# Editing a minibinder against a GNAT family acetyltransferase

Target, a GNAT family acetyltransferase from Eubacteriales: MQKNGQEEKNMEFREERGLNRADEEDRAVSLLCRRGLLAHVDMIEAVRRKNAQILYACEDGVMIYETDSRTCMIAADNLEPCRNILKKNTYHQFAVHNRELAEEIQKEYHFSTSVATSQAAWMKEEPPAFDDSGIIRLKPEHAKEVCSHYTTMEDPGEYVEELISRGQMWGMFQNGNLAGFVGEHLEGSMGLLEVVPEYRRQGIGFRLEAYLIRRFVEQGRIPFCQIIEGNDESMNLQKKLGMEVAAPPTWWLFD

Starting minibinder, 82 residues: GQDVVVFPSGIAVVVYEDYLFVFMEDEFRRFRLSEEDERRMRRFIRNPRRNRDALIDLLERLLRNDRDFADRLARQIRRDER

The predicted pose of the binder on its target:
């Protein structure tokens, strides 16, 4: 039986566009799954966590606004369905699942930065079985020390403080000293992974991320991260952990 | 890759490697499949109209320890095929 494409059924669905938010979210998740679960786990999990406004969802694409990170996320064949949305609103950060679309948006918004990332996710049923003892949730008093070791981002203080206040950063301590840390980014990915130089080569980074993977699996989530193009150290770690890496990149656009 | 079927209600059934993912509403379930169950699931997903009852039966067996989810899933899949 056909329930697709028929004019009356399509018109009926459009006339009922006041359907509740849960129906829009279910449709968005199912459409993203059809486009590829591994490659779109970032958008799927944003919707499932209730942190996404569904801006557009149909057979030719899904566009959401992730409210915590203030990121417009797009997986679509072209921009035509969402062009009016882009004209009516100003977005300051994008995550785009298509190179041509990313280039088009970057040109239109004049973003100074375009970063290609590889999506990686924990696809296994069971969490990793590694020793994660000694890992605790960081508190506000740890923010200064974290910032002194996290040099990937210029002036990370406000961001680190926000993540800690949300309970989204963890650290491993040895003899009262911070040995390393890991966090959940506002958009839900795992990141901010750093091992203090004096504590390297002891498997601390592996254990920190394995802890977060286990935490997310136990919460009924699909753990994921996005590996900046060229970051071989992170790529090697994800593969060693057993993460699956999606073939198509995701492009981040921002100033 | 993956094999996937999406139902009108928004249910998605995805096979990635030997893992099954079932999305329904804001919930999901994840299972490692035996070789036999993977082959059957992929076959059913590729022809969901012809294999609807077999697909539901296999999903109910895999979800036997989660009867509430399984019952809701089966009801929604059957409703979508009307």
């Amino acid at each position: 039986m056909q329930k697709n494409g028929q004019e009356e059924k399509n018109m009926e669905f459009r006339e009922e566009r006041g359907l509740n938010r849960a129906d829009e979210e279910d449709r968005a998740v199912s459409l993203l799954c059809r486009r590829g679960l591994l490659a779109h786990v970032d958008m799927i999990e944003a919707v499932r966590r209730k942190n996404a406004q569904i801006l557009y969802a149909c057979e030719d694409g899904v566009m959401i606004y992730e409210t915590d990170s203030r990121t417009c996320m797009i997986a679509a064949d072209n921009l035509e369905p969402c062009r009016n949305i882009l004209k009516k609103n100003t977005y300051h950060q994008f995550a785009v699942h298509n190179r041509e679309l990313a280039e088009e948006i970057q040109k239109e918004y004049h973003f100074s930065t375009s970063v290609a990332t590889s999506q990686a996710a924990w696809m296994k049923e069971e969490p990793p079985a590694f020793d994660d003892s000694g890992i605790i949730r960081l508190k506000p008093e740890h923010a200064k020390e974290v910032c002194s070791h996290y040099t990937t981002m210029e002036d990370p203080g406000e961001y680190v403080e926000e993540l800690i206040s949300r309970g989204q950063m963890w650290g491993m301590f040895q003899n009262g000293n911070l040995a390393g840390f890991v966090g959940e980014h506002l958009e839900g990915s795992m990141g901010l992974l750093e091992v203090v130089p004096e504590y390297r080569r002891q498997g601390i980074g592996f254990r920190l991320e394995a802890y977060l993977i286990r935490r997310f699996v136990e919460q009924g989530r699909i753990p994921f991260c996005q590996i900046i193009e060229g970051n071989d150290e992170s790529m090697n770690l994800q593969k060693k952990l057993g993460m699956e890496v999606a073939a198509p990149p995701t492009w981040w656009l921002f100033d | 890759g993956q094999d996937v079927v999406v139902f009108p209600s928004g249910i998605a059934v995805v096979v990635y490697e030997d893992y099954l993912f079932v999305f329904m509403e804001d919930e999901f379930r994840r299972f490692r499949l035996s070789e036999e169950d993977e082959r059957r699931m992929r076959r059913f997903i590729r022809n969901p109209r012809r294999n609807r009852d077999a697909l539901i039966d296999l999903l109910e067996r895999l979800l036997r320890n989660d009867r509430d989810f399984a019952d809701r899933l089966a009801r929604q899949i059957r409703r979508d095929e009307r």

The binder lays four strands across a site that includes the target's helical Val29, Cys33, Leu37 and Arg48, and loops carrying Met123 and Ile222. Every structure and binding outcome here comes from computation, not measurement. Each trial edits the current lead, initially the starting design, and is compared with it.

## Trial 1

Binder Phe23, on strand 3, rests against target Val29, Cys33, Leu37 and Arg48. How does predicted binding shift, if at all, on editing phenylalanine 23 to valine?

Result: It shifts sharply downward, so Phe23 stays. Valine only grazes target Val29 and Cys33, and binder Ala12, Val14 and Arg30 also lose contacts. It is probably too short to fill the ring's space.

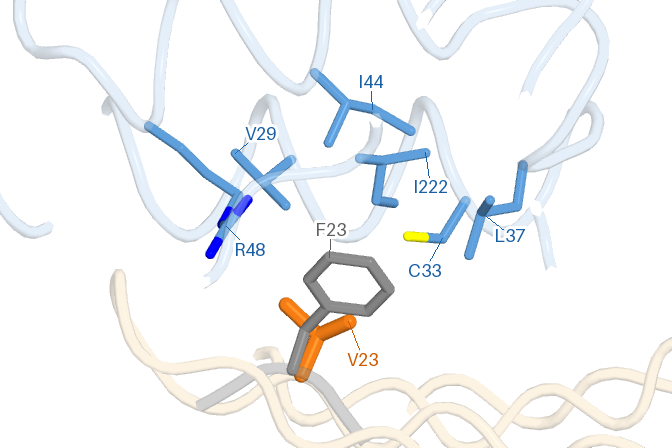
Phenylalanine 23 (gray) to valine (orange), with target residues in blue, including Val29, Cys33, Leu37 and Arg48. These views use one predicted model apiece and draw its polar contacts as dashes; only those that persist from model to model count as bonds in the text.

## Trial 2

Binder Phe28, on strand 4, touches target Arg48, Gly220, Arg221 and Ile222. Does editing phenylalanine 28 to methionine affect modelled binding?

Result: It seems to: predicted binding improves greatly, and the edit is carried forward. Methionine keeps only target Arg48 and Ile222, while binder Tyr19 gains contact with target Met123 and binder Arg30 stops packing against target Lys124. A flexible, nonpolar chain may let the sheet settle better than a rigid ring does.

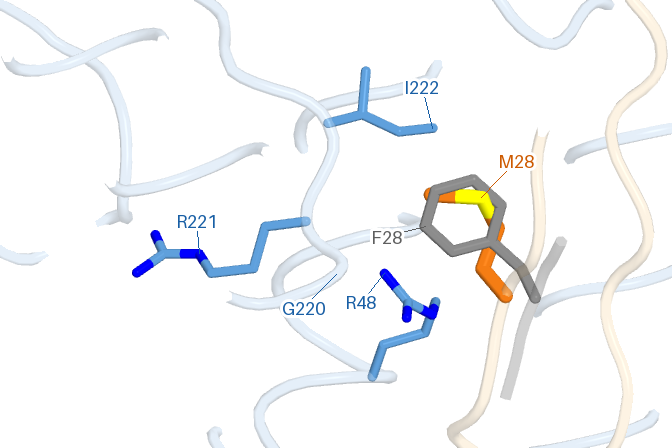
Phenylalanine 28 to methionine, with target Arg48, Gly220, Arg221 and Ile222.

## Trial 3

Binder Met28 now lies against target Arg48 and Ile222. True or false: editing methionine 28 to glutamate weakens predicted binding?

Result: True, it is predicted to be far weaker, and Met28 stays. Glutamate merely brushes target Arg48 and Gly220, and binder Phe23 loses contact with target Ile44. No salt bridge forms with the arginine, so the edit likely sacrifices nonpolar packing against target Ile222 for little return.

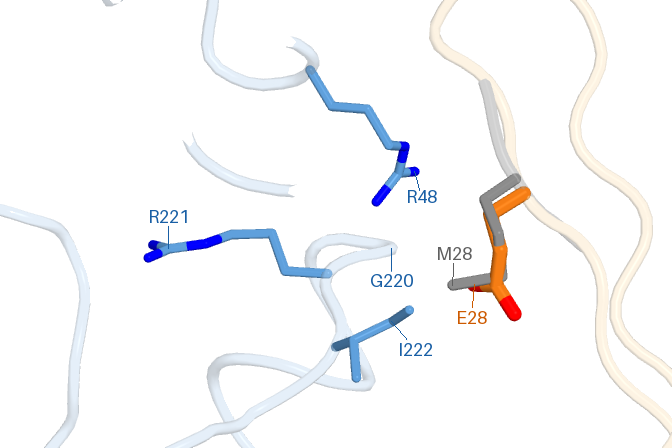
Methionine 28 to glutamate, with target Arg48, Gly220, Arg221 and Ile222.

## Trial 4

Binder Glu17 sits in a loop near the similarly charged target Glu244. After editing glutamate 17 to aspartate, how well is the design expected to bind?

Result: Probably about as well as before, and the current lead stands. The shorter side chain still holds a negative charge near target Glu244, so any repulsion presumably persists.

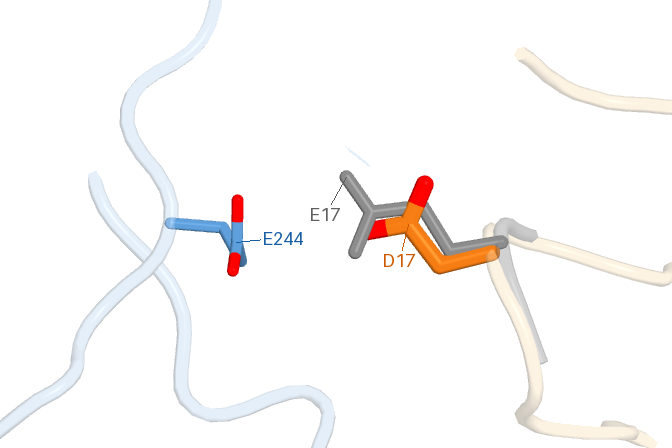
Glutamate 17 to aspartate, with target Glu244.

## Trial 5

Binder Asp26, in a loop, touches target Lys50 and hydrogen-bonds through its backbone to target Arg48. Would editing aspartate 26 to glycine give a stronger or weaker predicted binder?

Result: Stronger, by the prediction, and Gly26 joins Met28 in the current lead. The backbone bond survives, while the contact with target Lys50 goes. The contacts do not explain the gain, though glycine may let the loop turn with less strain.

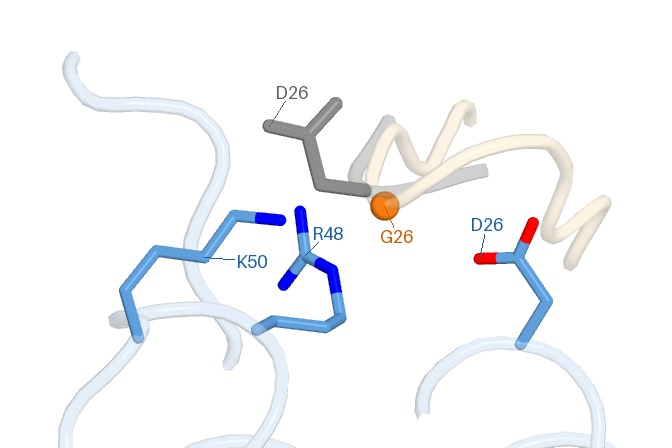
Binder aspartate 26 to glycine, with the target's Asp26, Arg48 and Lys50.

## Trial 6

Binder Arg82 ends the chain and has no lasting contact with the target. For predicted binding, is arginine 82 to glutamate an upgrade or a downgrade?

Result: Neither; it is a sideways move and is not kept. Glutamate finds no partner either, so the reversed charge is probably too remote to matter.

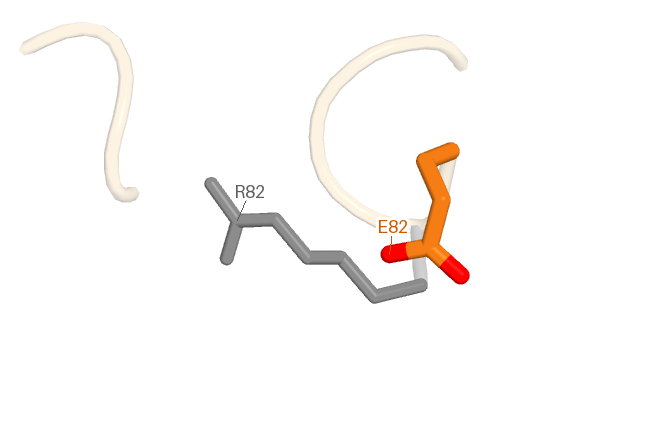
Arginine 82 to glutamate, with the old binder laid onto the new pose and no target residue near enough to draw.

## Trial 7

Binder Tyr16, on strand 2, meets target Leu38, Met123 and Glu244, hydrogen-bonding to the last. How does computed binding shift with tyrosine 16 to phenylalanine?

Result: It doesn't shift appreciably, and Tyr16 stays. Phenylalanine loses the hydrogen bond but touches the same residues, suggesting that the hydroxyl adds little.

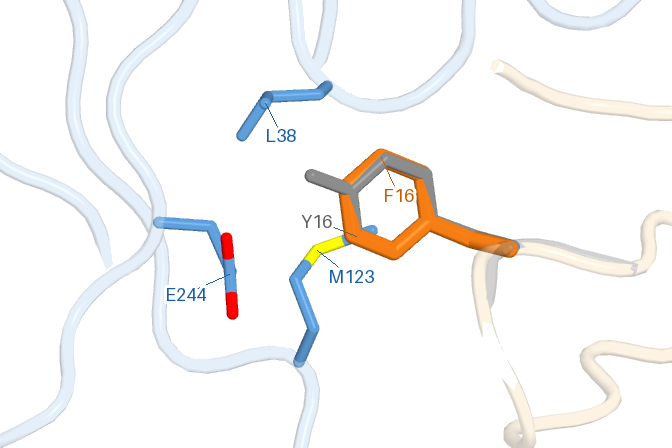
Tyrosine 16 to phenylalanine, with target Leu38, Met123 and Glu244.

## Trial 8

Binder Ala12, on strand 2, sits against target Ser30 and Cys33. Does editing alanine 12 to valine affect predicted binding?

Result: It doesn't appear to, so Ala12 remains. Valine keeps the same neighbours; elsewhere, binder Met28 picks up target Arg48 and binder Phe23 loses target Ile222. The extra bulk seems to be accommodated without net benefit.

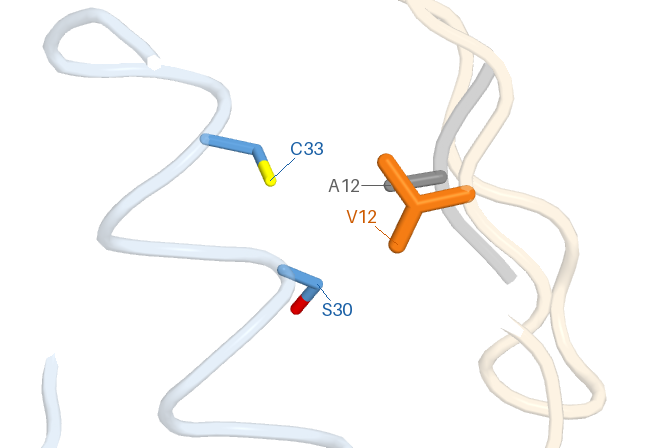
Alanine 12 to valine, with target Ser30 and Cys33.

## Trial 9

Binder Glu25, in a loop, only skims target Asp26. True or false: editing glutamate 25 to asparagine weakens modelled binding?

Result: False; the prediction hardly moves, and Glu25 stays. Asparagine hydrogen-bonds to target Asp26, but that bond may simply replace one with water.

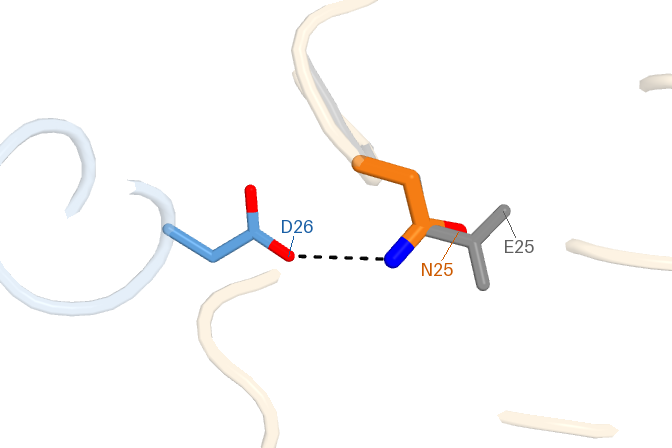
Glutamate 25 to asparagine, with target Asp26.

## Trial 10

Binder Glu25 thus keeps its faint contact with target Asp26. After editing glutamate 25 to histidine, how well is the design predicted to bind?

Result: About as well as before, leaving the current lead unchanged. Histidine leans on target Asp26 and hydrogen-bonds to it through both backbone and side chain. Binder Gly10 gains a backbone bond to target Ser30, which binder Ala12 stops touching. These polar contacts apparently bring little net gain.

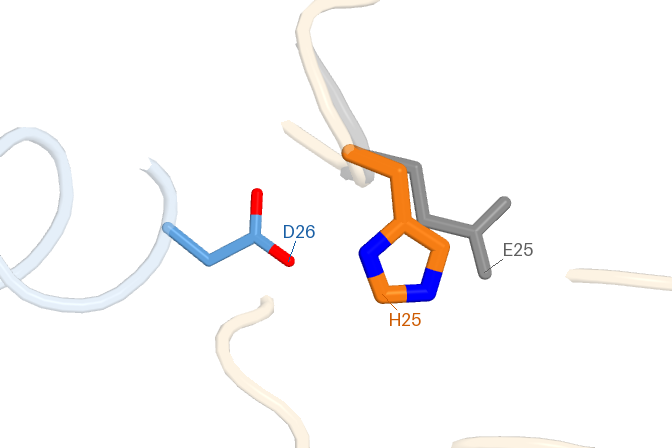
Glutamate 25 to histidine, with target Asp26.

## Trial 11

Editing binder glutamate 25 to lysine reverses the charge that grazes target Asp26. Would you expect a stronger or weaker binder?

Result: Neither; predicted binding is comparable, and the edit is set aside. Lysine forms salt bridges with target Asp23 and Asp26, and binder Met28 gains contact with target Arg48. The cost of shedding water and fixing a flexible chain may offset the attraction.

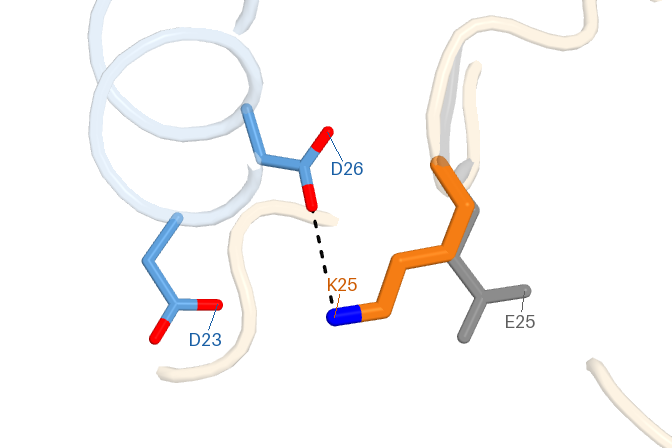
Glutamate 25 to lysine, with target Asp23 and Asp26.

## Trial 12

Binder Tyr19, on strand 3, lies against target Met123 and Lys124. For modelled binding, is tyrosine 19 to arginine an upgrade or a downgrade?

Result: Neither, so Tyr19 stays. Arginine keeps target Lys124, loses Met123 and forms a salt bridge with Glu125, while binder Arg32 loses its backbone bond to that glutamate. The gains and losses plausibly cancel.

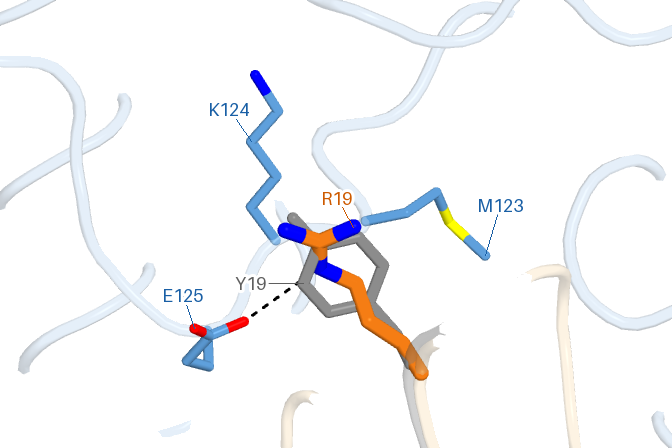
Tyrosine 19 to arginine, with target Met123, Lys124 and Glu125.

## Trial 13

Binder Arg30, on strand 4, hydrogen-bonds to the target backbone at Trp122, Lys124 and Arg221, and touches target Glu125 and Ile222. How does predicted binding shift with arginine 30 to asparagine?

Result: It holds about level, and Arg30 remains. Asparagine bonds to the target backbone at Met123 and Lys124 and still touches Glu125, which may be enough to hold this loop.

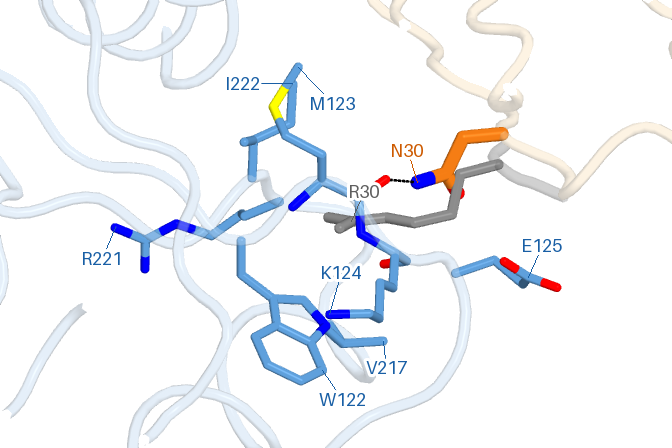
Arginine 30 to asparagine, with target Trp122 through Glu125, Val217, Arg221 and Ile222.

## Trial 14

The binder's terminal Arg82 has no regular partner on the target. Does editing arginine 82 to proline affect computed binding?

Result: Apparently not, and the current lead stands. Proline also makes no stable contact, and its rigidity probably disturbs little at the chain's end.

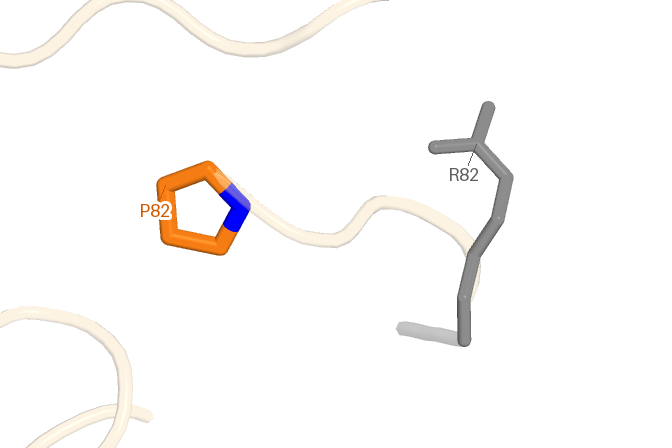
Arginine 82 to proline, with the old binder laid onto the new pose and no target residue near enough to draw.

## Trial 15

Binder Glu25 just reaches target Asp26. True or false: editing glutamate 25 to aspartate makes a weaker predicted binder?

Result: False; predicted binding barely shifts, and Glu25 stays. Aspartate puts its negative charge close to target Asp26. Since acidic, neutral and basic residues fare alike here, water may be screening the interaction.

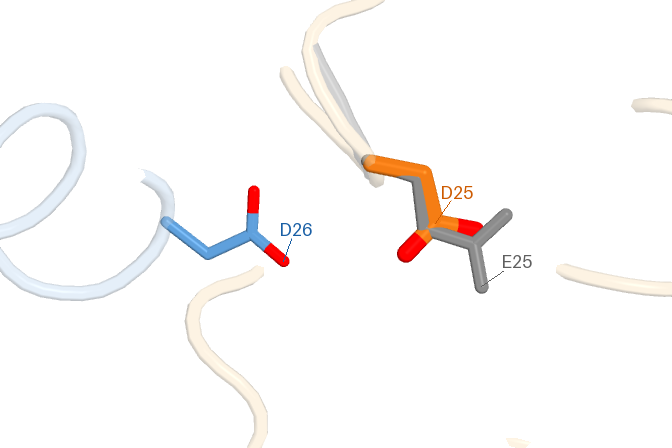
Glutamate 25 to aspartate, with target Asp26.

## Trial 16

Binder Glu17 still sits near the negative charge of target Glu244. After editing glutamate 17 to asparagine, how well is the design expected to bind?

Result: Probably much as before, so the edit is not kept. Asparagine removes the like-charge pairing and scarcely meets target Glu244, suggesting that the repulsion costs little.

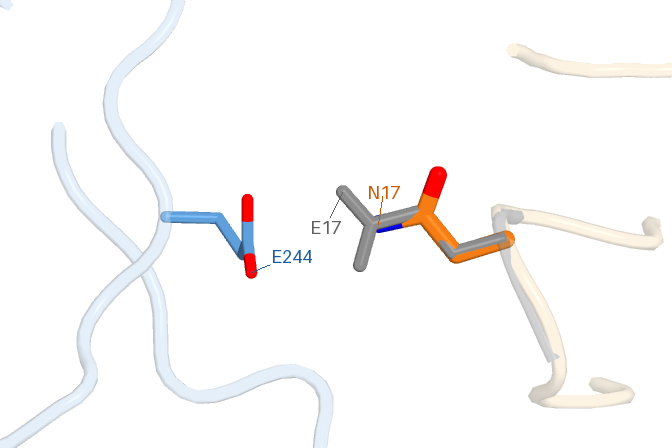
Glutamate 17 to asparagine, with target Glu244.

## The best design

The best variant combines phenylalanine 28 to methionine with aspartate 26 to glycine. It is predicted to bind far better than the start, and its interface is modelled with confidence.

Final sequence: GQDVVVFPSGIAVVVYEDYLFVFMEGEMRRFRLSEEDERRMRRFIRNPRRNRDALIDLLERLLRNDRDFADRLARQIRRDER

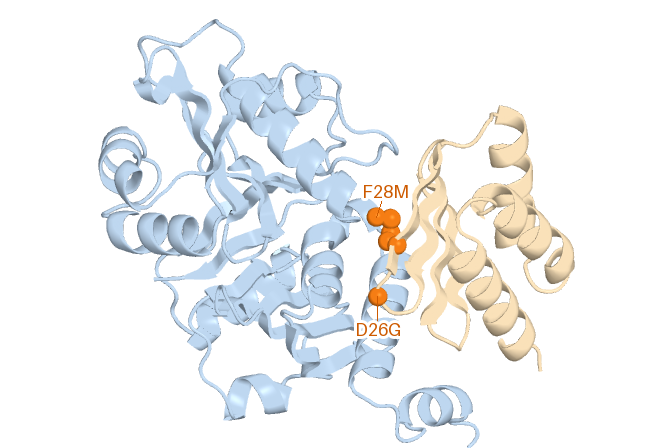
The whole final complex, with the target pale blue, the binder pale orange and the side chains that differ from the start as orange spheres.

## What does this target want from a binder?

The predictions favor a well-fitted nonpolar centre. At binder position 23 they favor a large ring over valine: phenylalanine spans target Val29, Cys33, Leu37, Ile44, Arg48 and Ile222. At binder position 28 they favor flexible, nonpolar methionine against target Ile222, and in the loop at binder position 26, glycine over aspartate.

Binder Val4, Val6, Val14 and Phe21 extend the nonpolar surface, and Gln2 bonds to the target backbone, though no trial tests them. Other binder positions allow a choice: tyrosine or phenylalanine at 16, alanine or valine at 12, tyrosine or arginine at 19, and arginine or asparagine at 30 to bond with the target backbone. The edits tried at binder positions 17, 25 and 82 leave predicted binding about level, even those that add hydrogen bonds or salt bridges.

Above all, the predictions favor avoiding a small side chain such as valine at binder position 23, and either phenylalanine's rigid ring or glutamate's negative charge at 28.